Q: The target is a SWIM-type domain-containing protein from Actinomycetes.

Target sequence: MATSKNTEQAHCLRCGRRLFSTSSIASGYGRSCRAKVNAASTAADLTDFKPAQVDSARELIEDGAIVPLRGQVFAAVSSDGNETYLSHPTNCNCPGGLKGRRCYHQAAARLLIAA

Starting minibinder: MKASIKTFKRQFKEQTESLIRKYREAGVAPDAEFEALAAETQALIDSIPDDVDENAAPSPAQMRLMDRILELYFRAMFVLIRLTQ

A model of the two together, with the target as the first chain:
């Protein structure tokens, strides 16, 4: 019997360090990792995204609405909260991604990988 | 979403069914590659027992299964995108 999932204590979704503050626990990322995501904007290849998409990607991350699943795949919550999309740096199953378009969920995945 | 394999099964069953529905609604000619990928994805998802202890950490075999399901799912999605371009 597993009496302790690794998730019974909150850990940063990027680095694995334990989280203590309520805001970090709610977002899923520690302050240091959130800062690294903000800094990753210059390191990640975001040239094929519009500035508004990059802003939305940062907001998605800050809200804790995109979390890692496995590998380069993340689970992202839709803006109305009713859907979960599977997002990868080059693909997403959101409506725009299924049409082969760049979407801000893909941008968020790129930021999280580069950070 | 945390690494509960029961939650993973439920979510990917729903996601794969949705992908297949979008394929049918797209009105494209039947495509053997998509249908094989989707069928294998469904089969792997269905192979996860419903009575799995959701409090147990995934075994190495279960982690490999989840990675394979993700791979197949995204390959199927990429084919669908190509078919509807």
């Amino acid at each position: 019997m597993a009496t302790s999932k690794n998730t019974e204590q909150a850990h940063c979704l990027r680095c694995g360090r334990r989280l203590f503050s309520t805001s970090s626990i709610a977002s899923g990322y520690g302050r240091s990792c959130r800062a690294k995501v903000n800094a990753a904007s210059t390191a990640a290849d975001l040239t094929d995204f519009k500035p508004a998409q990059v802003d939305s990607a940062r907001e998605l991350i800050e809200d804790g609405a995109i979390v890692p699943l496995r590998g380069q795949v993340f689970a992202a919550v839709s803006s109305d909260g009713n859907e979960t999309y599977l997002s990868h740096p080059t693909n997403c199953n959101c409506p725009g991604g299924l049409k082969g378009r760049r979407c801000y969920h893909q941008a968020a995945a790129r930021l999280l990988i580069a950070a | 979403m945390k690494a509960s394999i029961k939650t993973f099964k439920r979510q990917f069953k729903e996601q794969t069914e949705s992908l297949i529905r979008k394929y049918r609604e797209a009105g494209v000619a039947p495509d053997a590659e998509f249908e094989a990928l989707a069928a294998e994805t469904q089969a792997l998802i269905d192979s996860i027992p419903d009575d799995v202890d959701e409090n147990a950490a995934p075994s190495p075999a279960q982690m490999r299964l989840m990675d394979r399901i993700l791979e197949l799912y995204f390959r199927a999605m990429f084919v669908l995108i190509r078919l509807t371009q």

A: Every structure and effect discussed here is computed, and none comes from measurement.

Q: The first step combines Met66Arg, Tyr73Phe, Met77Leu and Gln85Gly. In the binder's third helix, Met66 rests on target Arg70, Tyr73 on target Leu86 with a hydrogen bond to Asn93, and Met77 on target Asn91, Cys92, Asn93 and Leu98. The binder's terminal Gln85 grazes target Lys99. Is this variant a weaker or stronger partner?

A: Far weaker, the predictions say, with no reliable placement on the target. Losing the tyrosine hydroxyl may contribute, but the four replacements cannot be separated.

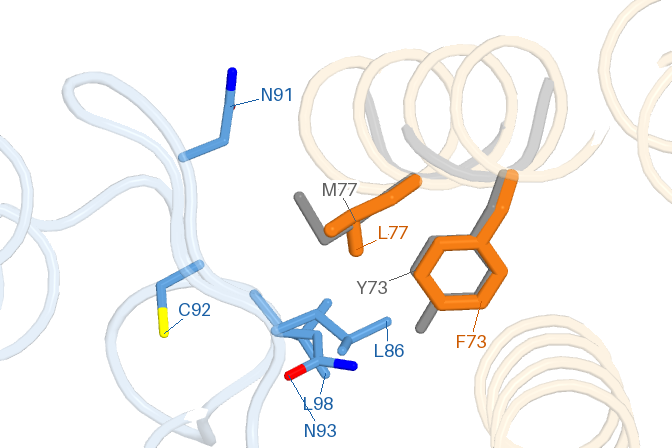
Met77Leu and Tyr73Phe are overlaid on the earlier pose, with old side chains gray, new ones orange, and target Leu86, Asn91, Cys92, Asn93 and Leu98 blue. These views use one predicted model apiece and draw its polar contacts as dashes; the text follows the consensus of the predictions, so the two can differ.

Q: Met1, in the binder's opening loop, lies against target Leu69. Is binding worse or better with Met1Leu?

A: Neither; predicted binding is about the same. Leucine only brushes target His11, Cys12, Leu13 and Pro68, suggesting that the original contact matters little. The starting design remains the current lead.

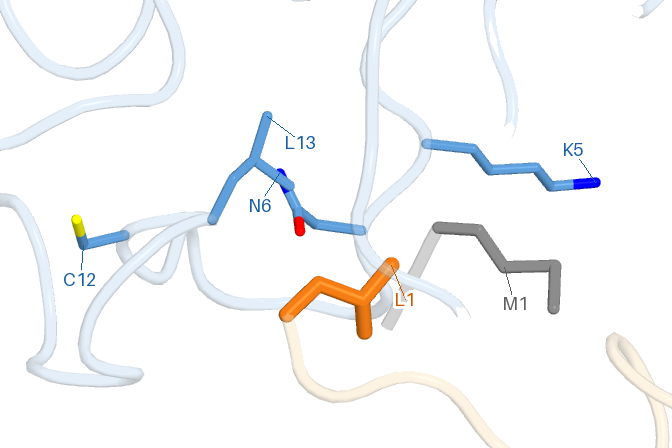
Met1Leu is shown with target Lys5, Asn6, Cys12 and Leu13.

Q: Gln15, in the binder's first helix, touches target Leu86 and hydrogen-bonds to target Asn93 and the Thr84 backbone. Summarise the consequence of Gln15Thr.

A: Reduced predicted binding, with an uncertain pose. Threonine is short and branches close to the backbone, which may suit both this helix and its polar partners poorly.

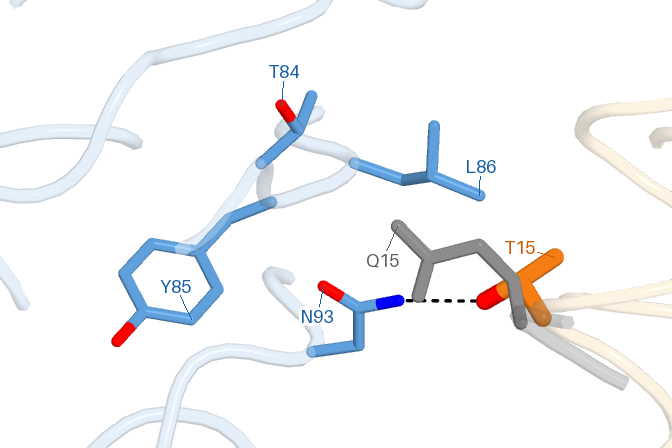
Gln15Thr is shown with target Thr84, Tyr85, Leu86 and Asn93.

Q: Leu19, in the same helix, just grazes target Leu98. Is binding enhanced by Leu19Val?

A: No, it is predicted to diminish, and no clear pose emerges. So faint a contact hardly explains this; valine may support the binder's helix less well.

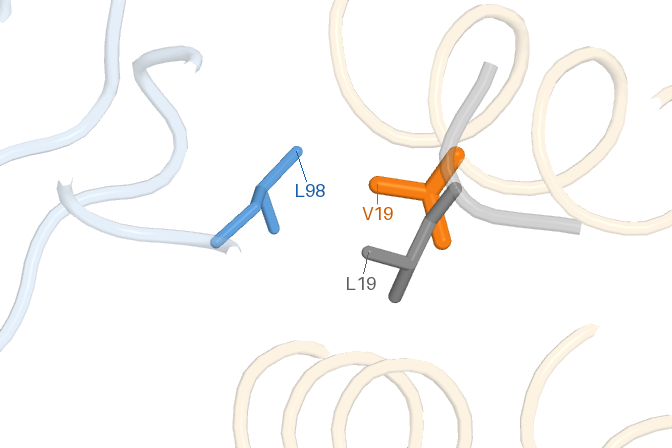
Leu19Val appears beside target Leu98.

Q: Binder Tyr73 meets target Leu86 and Asn93. Hypothetically, would Tyr73Leu alone make binding worse or better?

A: Worse, as modelled, with no dependable pose. Leucine is hydrophobic too, but probably cannot replace a ring that covers target Leu86 while holding a hydroxyl out to Asn93.

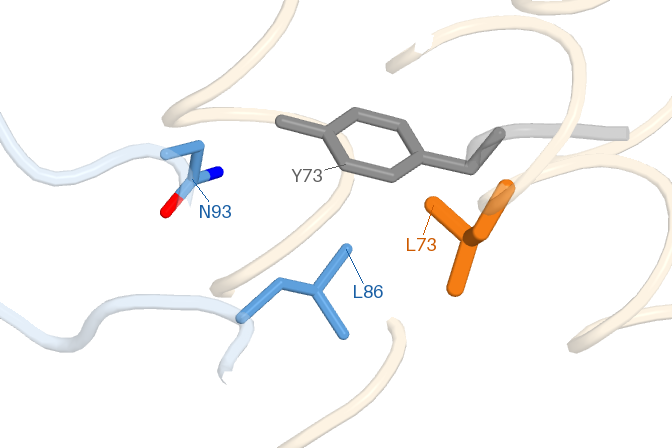
Tyr73Leu is shown with target Leu86 and Asn93.

Q: Binder Phe12, in the first helix, touches target Leu86, while binder Asn55 sits in a loop without lasting contact. In the third helix, Leu70 meets target Arg70 and Val73, and Phe74 meets target Val73, Leu86 and Asn91. Is the binder improved by Phe12Thr, Asn55Met, Leu70Ala and Phe74Val together?

A: It appears not; predicted binding worsens and the pose is unresolved. Shrinking three hydrophobic side chains plausibly hollows out the interface, though none can be blamed individually.

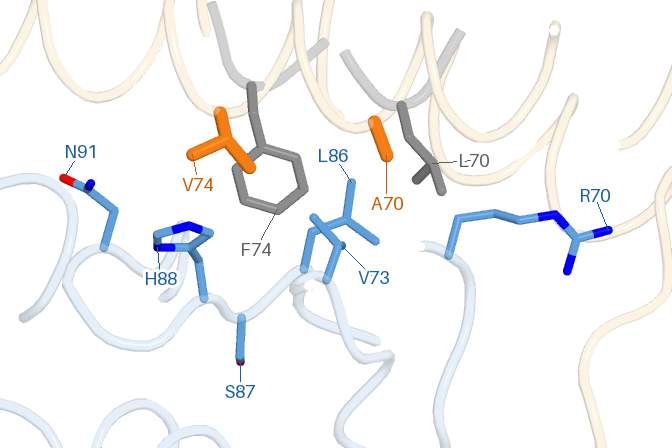
Phe74Val and Leu70Ala appear with target Arg70, Val73, Leu86 and Asn91.

Q: Asp67, in the binder's third helix, lies against target Arg70 and forms a salt bridge with it. Is the Asp67Thr variant a weaker or stronger partner?

A: Weaker, it appears from the predictions, which cannot place it reliably. Neutral threonine cannot pair with arginine's positive charge, a likely reason.

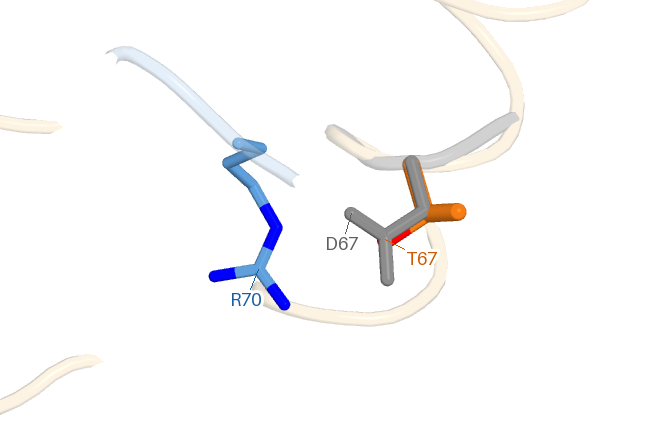
Asp67Thr is overlaid on the earlier pose beside target Arg70.

Q: Leu80, further along that helix, has no consistent target contact. Is binding worse or better with Leu80Tyr?

A: Better, by prediction, and this becomes the current lead. Tyrosine reaches target Leu98, so its longer side chain probably extends the hydrophobic interface.

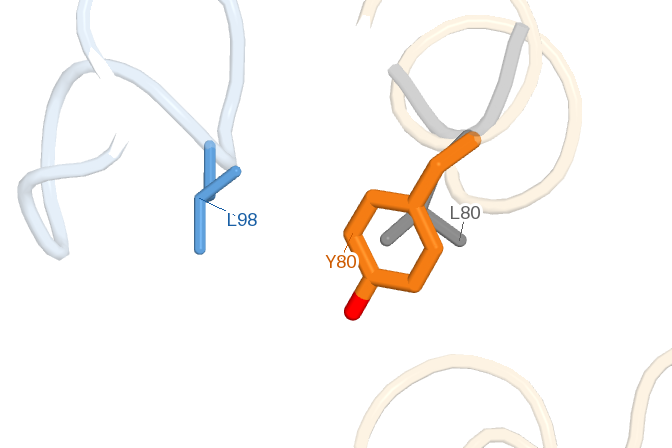
Leu80Tyr appears beside target Leu98.

Q: Binder Phe12 rests on target Leu86. Summarise the consequence of Phe12Met.

A: Greatly enhanced predicted binding, so Met12 joins Tyr80 in the current lead. Methionine still touches target Leu86, while binder Phe8 gains contact with target Leu69 and binder Phe74 leaves target Leu86. A flexible hydrophobic chain may let the surfaces settle together better than a rigid ring, though the contacts do not fully explain so large a gain.

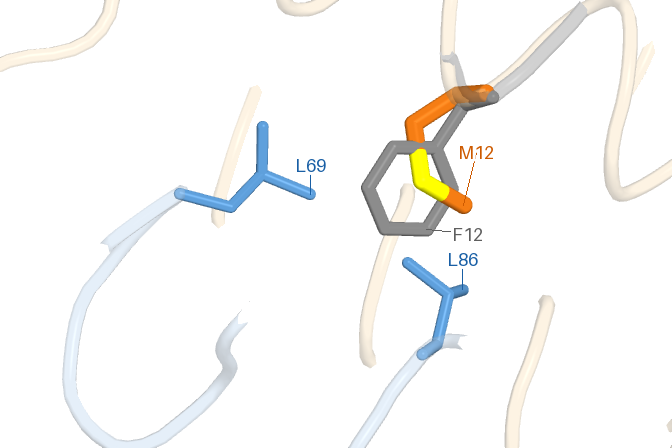
Phe12Met is shown in the new pose with target Leu69 and Leu86.

Q: Ser18, in the binder's first helix, makes no lasting contact. Is binding enhanced by Ser18Arg?

A: No, it is computed to be essentially unaltered, and serine stays. Arginine forms a salt bridge with target Glu83 and a hydrogen bond to the target's Thr84 backbone. These may only repay the cost of shedding water and immobilising a long side chain.

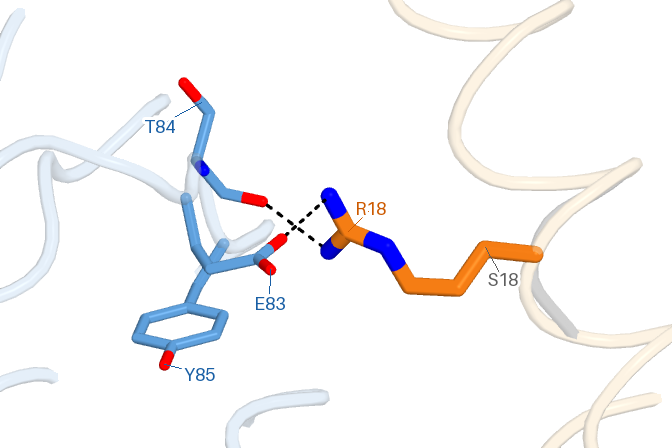
Ser18Arg is shown with target Glu83, Thr84 and Tyr85.

Q: In the current lead, Met1 and Arg75 lack stable contacts, Phe8 touches target Leu69 and Arg70, and binder Ile81 touches target Leu98. Hypothetically, would Met1His, Phe8Leu, Arg75Trp and Ile81Glu make binding worse or better?

A: Far worse, as modelled, with no trustworthy pose. A charge beside target Leu98 or the loss of the binder's Phe8 ring could be costly, but this step isolates neither.

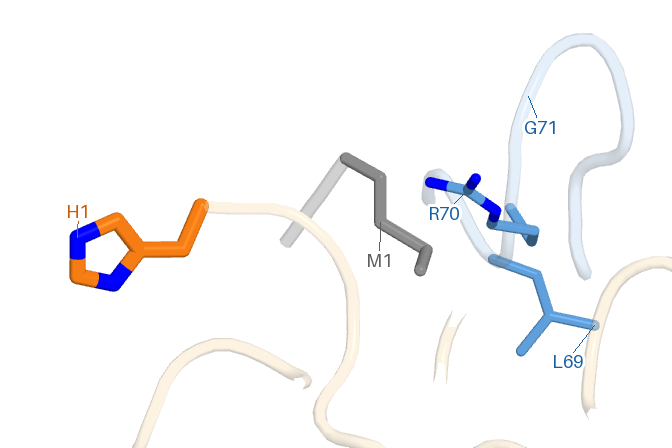
Met1His is overlaid on the earlier pose with target Leu69, Arg70 and Gly71.

Q: Binder Tyr73 still covers target Leu86 and bonds to target Asn93. Is the binder improved by Tyr73Thr?

A: It appears not; computed binding worsens. Threonine loses the hydrogen bond and only skims target Leu86, although binder Phe74 regains contact there. As with leucine, the position seems to need tyrosine's reach and polar tip.

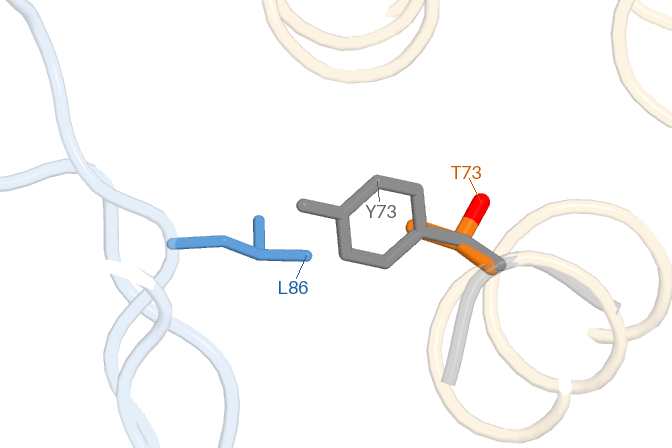
Tyr73Thr appears beside target Leu86.

Q: Next come Met1Gln, Ala3Val, Gln15Ser and Met63Glu. Binder Met1 has no regular partner, Ala3 touches target Leu69, and Gln15 meets target Thr84, Leu86 and Asn93. Met63, in the binder's third helix, touches target Arg70. Is this variant a weaker or stronger partner?

A: Apparently neither, by prediction, so the current lead stands. Gln1 brushes target Leu13, Val3 keeps target Leu69, and Ser15 loses the hydrogen bonds but retains target Leu86, which binder Gln11 now also touches. Glu63 adds a salt bridge and a backbone hydrogen bond with target Arg70. Gains and losses may cancel.

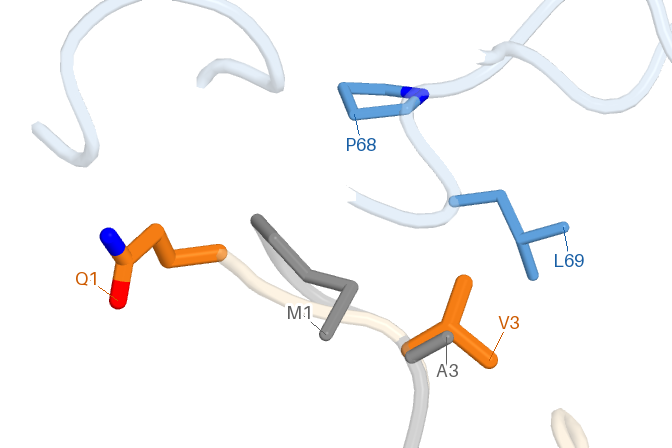
Met1Gln and Ala3Val are shown with target Pro68 and Leu69.

Q: Another step changes that same Met1 and Gln15, plus binder Lys2, which grazes target Pro68, and binder Gln11, which rests on target Leu69 and Thr84. Is binding worse or better with Met1Asn, Lys2His, Gln11Ile and Gln15Asn?

A: Better, the predictions say, and all four enter the current lead. Asn1 lies against target Arg14 and hydrogen-bonds to its backbone, while His2 skims target Pro68, Leu69 and Arg70. Ile11 and Asn15 preserve their predecessors' contacts, hydrogen bonds included. The new loop contact and a more hydrophobic neighbour for target Leu69 may both help, but the credit belongs to the group.

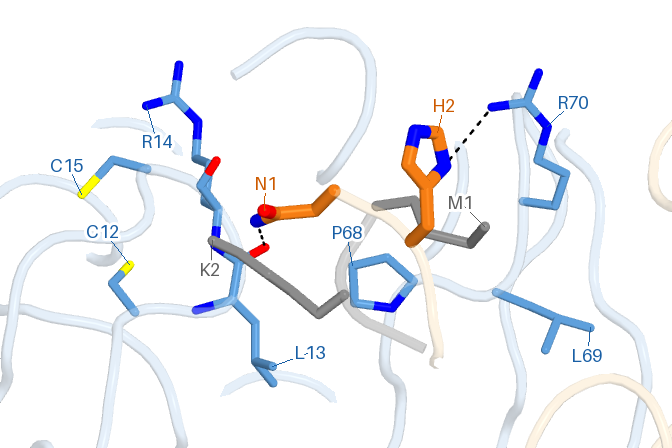
Met1Asn and Lys2His appear with target Leu13, Arg14, Pro68, Leu69 and Arg70.

Q: Binder Ala3 now both touches target Leu69 and shares a backbone-to-backbone hydrogen bond with it. Summarise the consequence of Ala3Val alone.

A: Essentially unaltered predicted binding, so alanine stays. Valine keeps the contact without the hydrogen bond, and binder Phe8 leaves target Arg70. Its extra hydrophobic bulk may offset those losses.

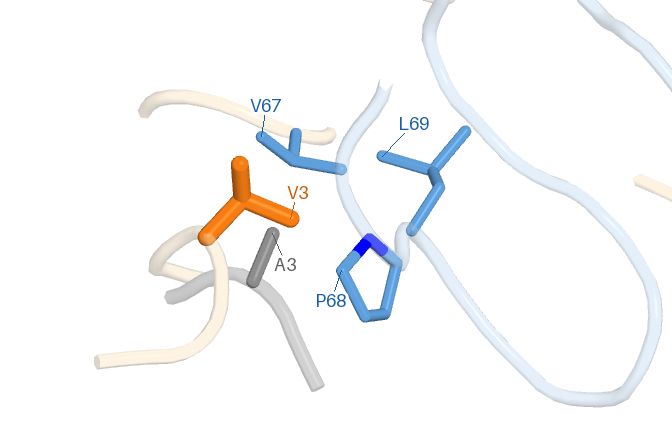
Ala3Val is shown with target Val67, Pro68 and Leu69.

Q: Binder Asn1 engages target Arg14, and Ile11 meets target Leu69 and Thr84. In the binder's third helix, Phe78 touches target Asn91 and Ile81 touches target Leu98. Is binding enhanced by Asn1Gln, Ile11Tyr, Phe78Thr and Ile81Leu?

A: No, it is expected to diminish. Gln1 shifts to target Leu13, Tyr11 adds target Ala75, Thr78 scarcely reaches target Asn91, and Leu81 adds target Lys99. The hydrogen bonds from binder positions 1 and 15 to the target backbone disappear, which may outweigh the added contacts, though no single replacement is isolated.

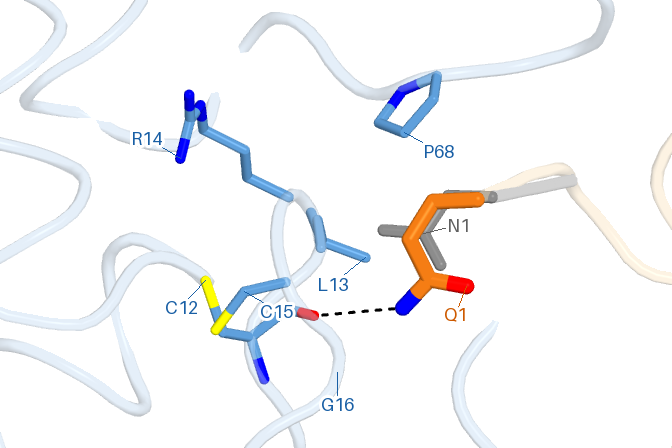
Asn1Gln appears with target Cys12 through Gly16 and Pro68.

Q: Binder Ala3 pairs with target Leu69, Ser18 has no steady partner, Met63 touches target Arg70, and Phe78 touches target Asn91. Hypothetically, would Ala3Val, Ser18Arg, Met63Leu and Phe78Asn make binding worse or better?

A: Neither, as computed. Val3 and Leu63 keep their neighbours, Arg18 bonds to target Glu83 and the Thr84 backbone, Asn78 hydrogen-bonds to target Asn91, and binder Phe74 regains target Leu86. However, the binder's opening loop loses its hydrogen bonds to target Arg14 and Leu69, and binder Phe8 leaves target Arg70. The trade seems roughly even.

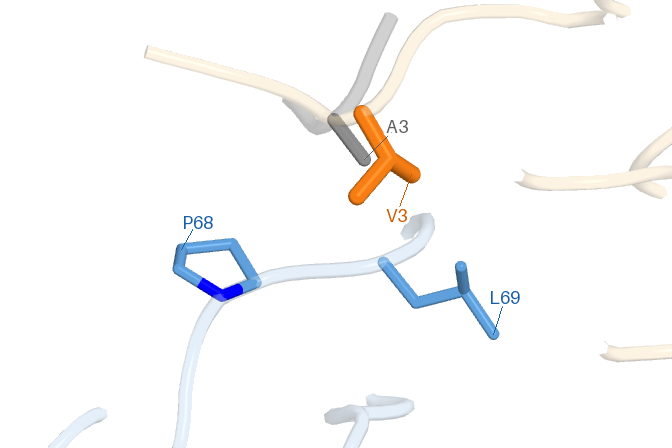
Ala3Val appears beside target Pro68 and Leu69.

Q: Which design ranks best overall?

A: The one carrying Met1Asn, Lys2His, Gln11Ile, Phe12Met, Gln15Asn and Leu80Tyr, which is predicted to bind far better than the start.

Its sequence: NHASIKTFKRIMKENTESLIRKYREAGVAPDAEFEALAAETQALIDSIPDDVDENAAPSPAQMRLMDRILELYFRAMFVYIRLTQ

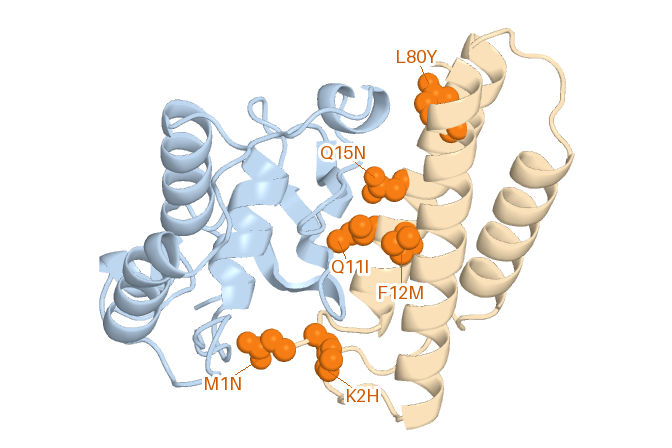
The whole complex shows the target in pale blue and the binder in pale orange, with side chains that differ from the start as orange spheres.

Q: What does this target want from a binder?

A: The predictions favor hydrophobic coverage combined with well-placed polar groups. Single replacements give the clearest evidence, supporting flexible Met12 against target Leu86, Tyr73 spanning target Leu86 and Asn93, acidic Asp67 opposite target Arg70, and large Tyr80 reaching target Leu98. At binder position 15, either glutamine or asparagine supplies an amide for target Thr84 and Asn93.

Grouped replacements give less certain support for binder Phe8 and Ile11 on target Leu69, binder Leu70 and Phe74 on target Val73, binder Met77 and Ile81 on target Leu98, and binder Asn1 at the target's Arg14 backbone.

The predictions argue against threonine at binder positions 15 and 67, valine at 19 and smaller side chains at 73, and more tentatively against shrinking several hydrophobic contacts at once or placing a charge at 81. An added salt bridge, such as the one from binder Arg18, does not by itself ensure better predicted binding.